# Reading an Interface: A Small Binder for a Histidine Phosphatase Family Protein

The target is a histidine phosphatase family protein from Actinomycetes, possibly one domain of a longer chain. The binder is an 87-residue minibinder. Structures and binding changes alike come from a structure prediction model, and nothing here has been tested in the lab.

Target sequence: MPDVIRLVTHAELEEATTNDRQLSVSARLEAVLADGRSVVLLDDRGWSQSGPPGIRRYVTAEQIEATARTVVGPDEPFGGRTWEQMEDDHWGHLAGLLRHRGVDVTGGQLARLPHDVVLGERLRAWLA

Starting design: MSYNLRLRLQLPDGRAFEAPVEEILTNPETRERARARLREVEAAGGVRIVSQIQSGPRRRIKDPEELAALFAEMDRELAEILAFLRE

This is the structural model for those sequences.
């Protein structure tokens, strides 16, 4: 199996929970291999935002990109765990998924890869 | 409980403060930065935005009743953190 060379998160508008005061976005994290193939690592992440009427005026592509990277990252600490423990568990688990598929990578290596965010068509249209 | 919640306090010119609500509740430096920004936002007519990160077993919600409950809870949590910051 080729090496993983970068991460890509695809962010897309969730129409059912987006309206004048509220924005909902799904996020799918993929590992991109050196041969151009992609492996889905997470497809159940996302976020919802609530604010004033006309929330769209206060949301930028840059904010969405930063939030998407946060959302596919480790959860906040709980139960006395440290941020380091949460990070290690998160990236270690994802690296394990790749190793199960024959891709040789550690959690630390995965966490340090370049990470691009791609905004989906509906989300780009919503921002325009 | 404020797990996976983030507060954003944004001025009309776009300058913003954003932090996890749990950090605002537990870290005095973050709390005072949030309080200072909230005063600026209220004086200048800025906005307050709350975000809930969906991870683990949470799914996209299609049921209208569940959607309404989600956003009602987010509105309640926003009101609670703003009250806390105002003292």
């Amino acid at each position: 199996m080729p090496d993983v060379i970068r991460l890509v998160t695809h962010a897309e508008l969730e129409e059912a929970t987006t309206n004048d005061r509220q924005l909902s976005v799904s996020a799918r994290l993929e590992a991109v291999l050196a041969d151009g193939r992609s492996v889905v690592l997470l497809d159940d992440r996302g976020w919802s935002q609530s604010g004033p009427p006309g929330i769209r005026r206060y949301v930028t592509a840059e904010q969405i990109e930063a939030t998407a990277r946060t959302v596919v990252g480790p959860d906040e600490p709980f139960g006395g765990r440290t941020w380091e423990q949460m990070e290690d568990d998160h990236w270690g688990h994802l690296a394990g998924l790749l190793r199960h598929r024959g891709v040789d990578v550690t959690g630390g290596q995965l966490a340090r890869l370049p990470h691009d965010v791609v905004l989906g068509e509906r989300l780009r249209a919503w921002l325009a | 409980m404020s797990y996976n919640l983030r507060l954003r306090l944004q001025l009309p010119d776009g300058r913003a403060f954003e932090a996890p609500v749990e950090e605002i509740l537990t870290n005095p430096e973050t709390r005072e930065r949030a309080r200072a920004r909230l005063r600026e936002v209220e004086a200048a007519g800025g906005v307050r935005i709350v975000s809930q990160i969906q991870s683990g077993p949470r799914r996209r919600i299609k049921d209208p009743e569940e959607l309404a409950a989600l956003f009602a809870e987010m509105d309640r949590e926003l009101a609670e953190i703003l009250a806390f910051l105002r003292e």

The binder's strand 3 runs beside a target strand, with V50, Q52 and Q54 pairing backbone to backbone with the target's S50, S48 and G46. Next to it, the binder's helix 3 places L67, F71 and M74 near the target's T17, Q22, S48 and Q49, while D75 forms a salt bridge with the target's R21. On strand 1, R8 and Q10 reach the target's Q63. Each step below is compared with the working design, the best found so far.

## Step 1: R8->Y + E22->K

R8, on strand 1, hydrogen-bonds to the target's Q63 and to the backbone of its Y58. E22, on helix 1, only grazes the target's E76. Judged on predicted binding to the target, the double variant binds far less strongly than the working design, which stays unchanged. Y8 still rests against Q63 but loses both hydrogen bonds, while K22 gains one to the backbone of the target's P77. The lost bonds may matter most, though the pair cannot show which swap is responsible.

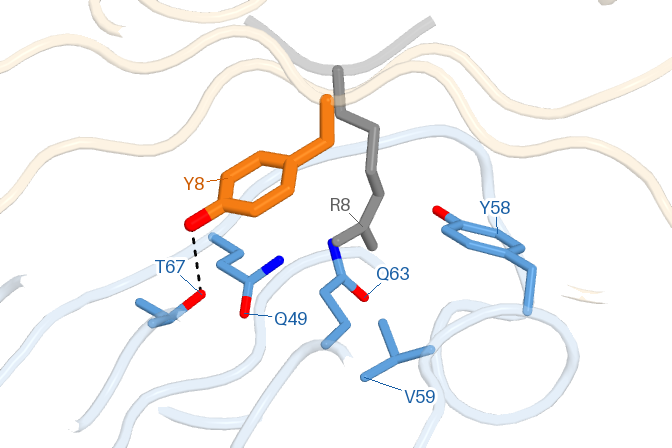
Close-up of R8->Y near the target's Y58 and Q63, with the old side chain in gray, the new one in orange and the target's residues in blue. Throughout, dashed lines are the polar contacts of just the one model drawn; the description keeps to bonds found in a majority of the models.

## Step 2: R8->Y

Here the same strand 1 swap is made alone, replacing the arginine that bonds to Q63 and Y58. As I read the prediction, R8->Y is a large loss for binding, and the working design stands. The binder settles in a different pose, with Y8 only just reaching Y58 and Q63. Tyrosine is aromatic and uncharged, and probably cannot replace arginine's long, charged side chain here.

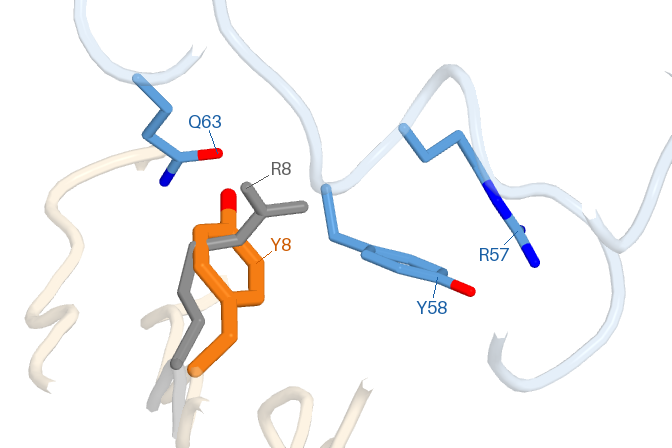
Close-up of R8->Y near the target's Y58 and Q63, with the old binder laid onto the new pose.

## Step 3: G56->N

G56 lies on strand 3, at the edge of contact with the target's D44 and R45. With G56->N, the binder is predicted to hold the target about as tightly as before, so the swap is not kept. N56 makes no lasting contact with the target. The likely reason is that little was at stake here to begin with.

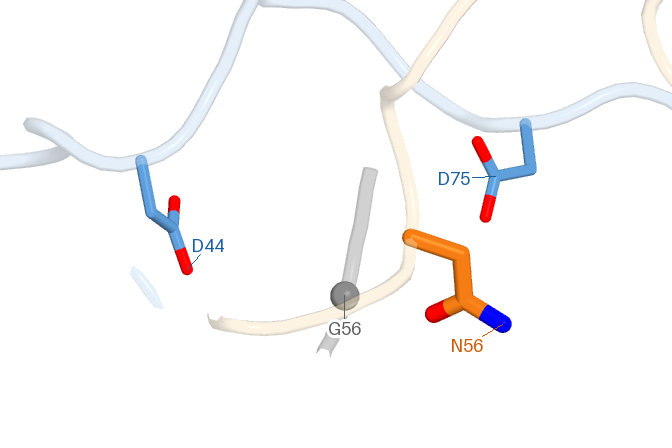
Close-up of G56->N near the target's D44 and D75.

## Step 4: N4->K + L5->K

N4 and L5 sit on strand 1, near the target's acidic E76, with N4 also close to D75. The model suggests that the two lysines together leave affinity lower than before, and the working design is retained. Yet K4 forms a salt bridge with D75, which looks favorable. K5 touches nothing, and elsewhere Q54 loses its side-chain hydrogen bond to the target's S48. The new salt bridge evidently does not make up the difference, and the contacts do not settle why.

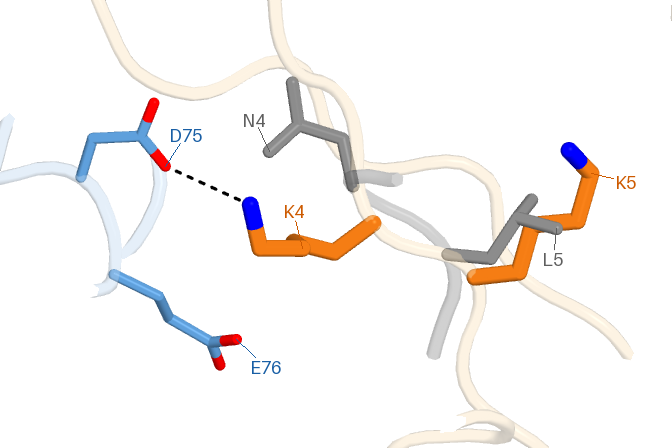
Close-up of N4->K and L5->K near the target's D75 and E76.

## Step 5: R60->K

R60, in a loop, lightly touches the target's E14 and S26. Predicted binding to the target is about as strong for this variant as for the working design, which is left as it was. K60 forms a salt bridge with E14 and pairs through its backbone with D44, while F71 loses its contact with T17. Both side chains are positively charged, which may be why the exchange costs little.

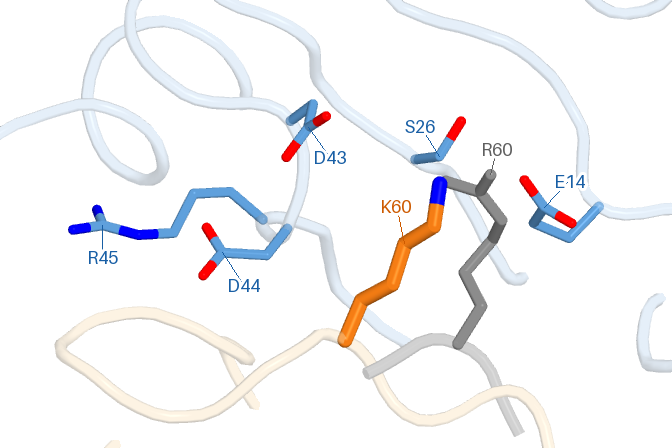
Close-up of R60->K near the target's E14, S26 and D44, with the old binder laid onto the new pose.

## Step 6: R58->F

R58, in the same loop, comes near the target's D44 without a firm contact. To my eye, R58->F is a non-event for predicted binding, and it is not carried forward. F58 finds no stable partner on the target. An aromatic ring probably gains nothing where it has no surface to rest on.

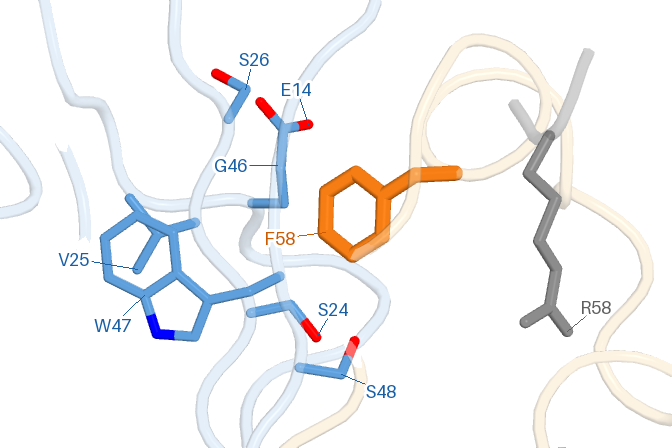
Close-up of R58->F near the target's S26, G46 and W47, with the old binder laid onto the new pose.

## Step 7: N4->D + L5->M

Strand 1 is revisited, this time with an acid at position 4 and methionine at position 5, both beside the target's E76. With this pair, the binder appears in the model to hold the target less tightly, so the working design remains. D4 lies close to E76, M5 makes no lasting contact, and Q54 again loses its bond to S48. Repulsion between two negative charges is a plausible cause, although L5->M changed too.

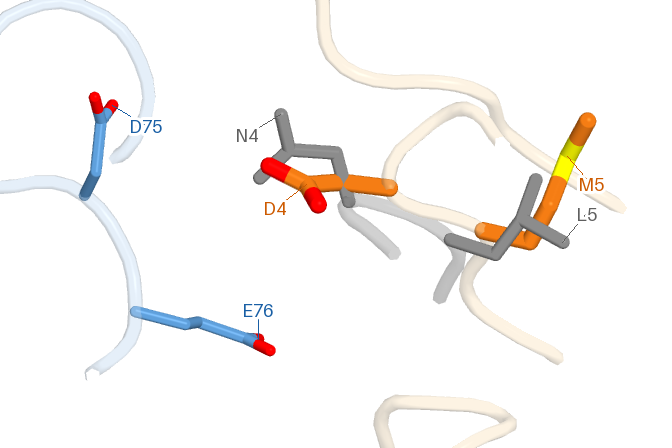
Close-up of N4->D and L5->M near the target's D75 and E76.

## Step 8: Q10->D + R60->M

Q10, on strand 1, hydrogen-bonds to the target's Q63, and R60 skirts E14 and S26. The model suggests that the two swaps leave affinity much lower than before, and neither is kept. D10 loses the bond to Q63 and only grazes Y58. M60 rests on E14, V25 and G46, but D75 loses its hydrogen bond to S50. The lost Q63 bond may contribute, though the two swaps are not separated.

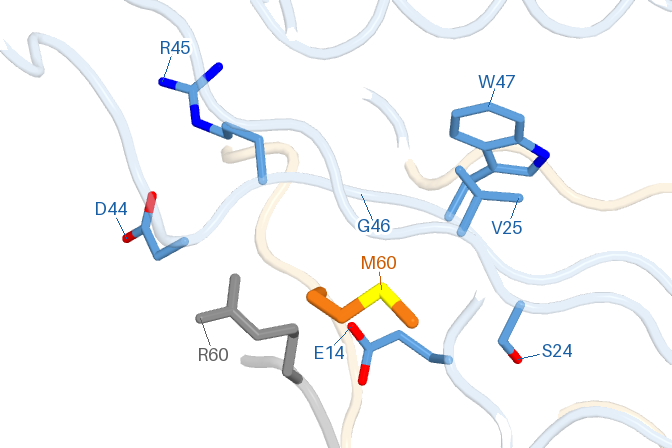
Close-up of R60->M near the target's E14, V25, D44 and G46, with the old binder laid onto the new pose.

## Step 9: V47->I + R60->Y

V47, in a loop, nestles against the target's P52 and Y58, and R60 is changed again. In predicted binding to the target, this variant falls far below the working design, which carries on. I47 loses both of its partners, whereas Y60 gains E14, T17 and S24. Q54 also gives up its contacts with G46 and the side chain of S48. Lost contacts around V47 and Q54 may outweigh those gained by Y60, but the blame cannot be divided.

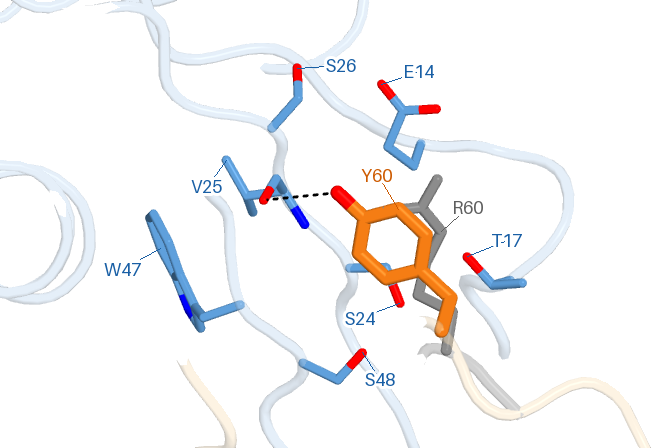
Close-up of R60->Y near the target's E14, T17 and S24, with the old binder laid onto the new pose.

## Step 10: S55->T + L67->K

S55, on strand 3, rests on the target's R45 and hydrogen-bonds to D75. L67, on helix 3, lies against T17. As I see it, this pair is a clear gain for predicted binding, and it becomes the working design. T55 keeps both contacts and adds V71, while K67 keeps T17 and adds a hydrogen bond to S48. Threonine's extra methyl group and lysine's polar reach both look helpful, but their shares are unknown.

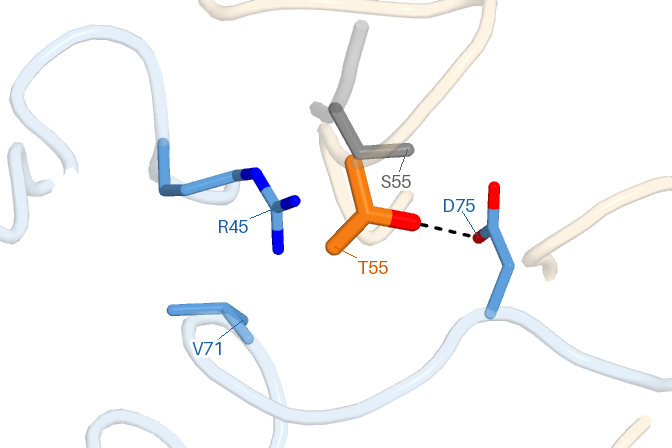
Close-up of S55->T near the target's R45, V71 and D75.

## Step 11: R48->Q

R48, in a loop, brushes the target's S50, G51 and P52. With R48->Q, the binder is expected to grip the target just as tightly, and the working design does not change. Q48 brushes the same three residues, while R60 trades contact with D44 for contact with E14. The arginine's charge probably does little at this spot.

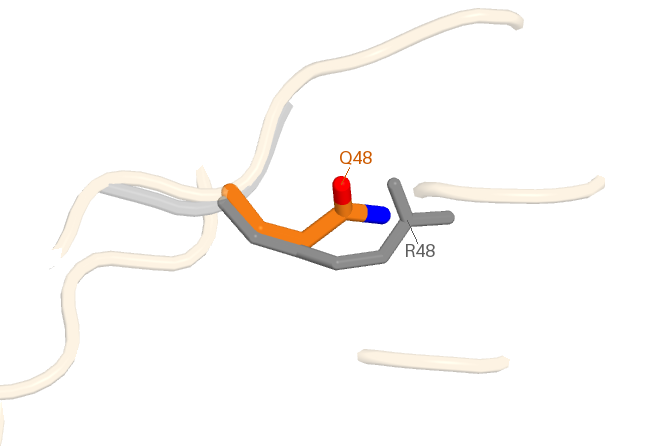
Close-up of R48->Q, where no target residue is close enough to be drawn.

## Step 12: Q52->V

Q52, in the middle of strand 3, pairs through its backbone with the target's S48. The model suggests that Q52->V leaves affinity plainly higher than before, and the swap is carried forward. The binder shifts, so that V52 pairs with S50, the partner V50 had. N4 now rests on E76, and Q10 takes over from R8 the hydrogen bond to the backbone of Y58. Valine's branched side chain suits strands, which may help this pairing.

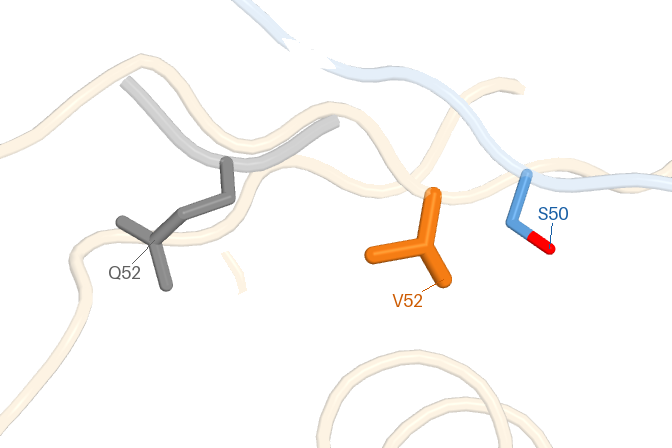
Close-up of Q52->V near the target's S50, with the old binder laid onto the new pose.

## Step 13: R8->A

In the shifted pose, R8 still hydrogen-bonds to the target's Q63 and rests on it. Predicted binding to the target is far weaker for this variant than for the working design, which is kept. A8 makes no lasting contact. Alanine is simply too short and nonpolar to replace what arginine does here.

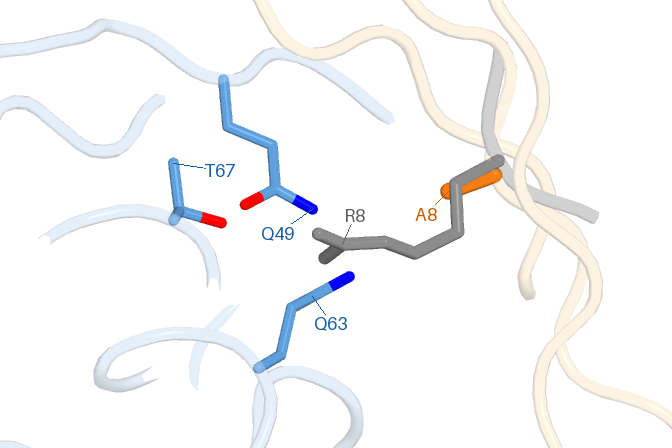
Close-up of R8->A near the target's Q49, Q63 and T67.

## Step 14: F71->S

F71, on helix 3, covers the target's Q22 and S48. The way I see it, F71->S is a loss for predicted binding, and the working design is unchanged. S71 only grazes Q22. The binder shifts, and R8 gains bonds to Q49 and T67 while Q54 loses its bonds to S48. Serine probably lacks the bulk to fill the space.

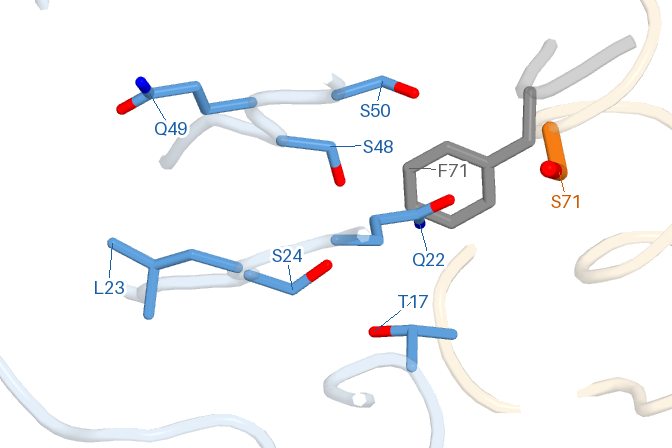
Close-up of F71->S near the target's Q22 and S48.

## Step 15: S51->P + F71->L

S51, on strand 3, hydrogen-bonds to the target's Q49, and F71 is changed once more. With both swaps, the binder appears in the model to hold the target much less tightly, so neither is adopted. P51 still touches Q49 but loses the bond, and L71 keeps Q22 and S48 and adds T17. R8 also loses Q63. Proline, which fits poorly in strands, is a reasonable suspect, but not a proven one.

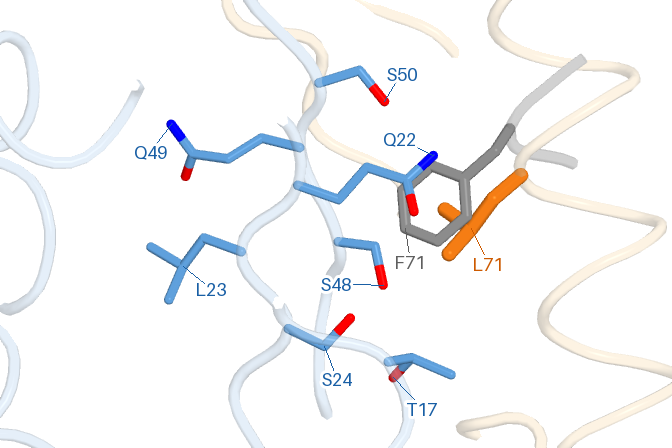
Close-up of F71->L near the target's T17, Q22 and S48.

## Step 16: Q54->S + R60->P

Q54, on strand 3, bonds to the target's S48 through both side chain and backbone. R60 now rests on S26 and R45 and pairs through its backbone with D44. The model suggests that this pair leaves affinity far lower than before, and the working design stands. S54 pairs with G46 instead, P60 loses the backbone bond to D44, and R58 loses its hold on R45 and G46. Serine's shorter side chain and proline's missing backbone N-H could both contribute.

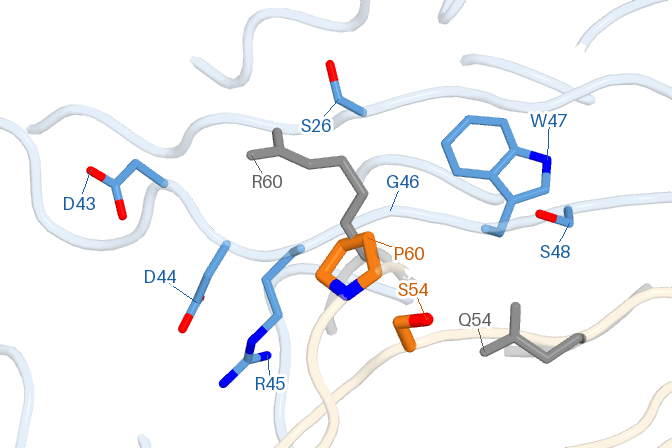
Close-up of Q54->S and R60->P near the target's D44, R45, G46 and S48.

## The final design

The best design is the one reached at step 12, carrying S55->T, L67->K and Q52->V. It is predicted to bind far more strongly than the start, with a confidently modelled interface.

Final design: MSYNLRLRLQLPDGRAFEAPVEEILTNPETRERARARLREVEAAGGVRIVSVIQTGPRRRIKDPEEKAALFAEMDRELAEILAFLRE

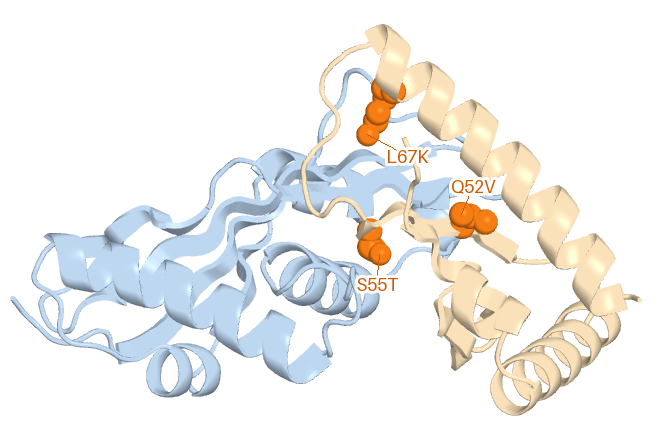
The whole final complex, with the target in pale blue, the binder in pale orange and the side chains that differ from the start as orange spheres.

## What this target wants from a binder

The predictions favor a strand laid along the target's G46 to S50, flanked by a helix and a second strand. On strand 3, valine at 52 is the best-supported choice, since it was tested alone. Threonine at 55 and lysine at 67 helped as a pair. Glutamine at 54 is worth keeping for its bonds to S48, though its replacement was tested only alongside another swap.

Position 8 wants arginine: tyrosine and alanine each cost a great deal. Position 71 favors a large aromatic side chain over serine, while leucine remains unresolved. Position 10 seems to suit glutamine, which can bond to Q63 and the backbone of Y58. At position 60, arginine and lysine score alike; methionine, tyrosine and proline appeared only in losing pairs.

Near the target's D75 and E76, added charge of either sign at position 4 came with weaker predicted binding, always with a change at position 5, so asparagine is the safer choice. Proline in strand 3 is best avoided, with the same caution. Positions 48, 56 and 58 tolerated their swaps, but R58 was tested before the pose shifted and makes many more contacts in the final model, so its freedom there is an open question.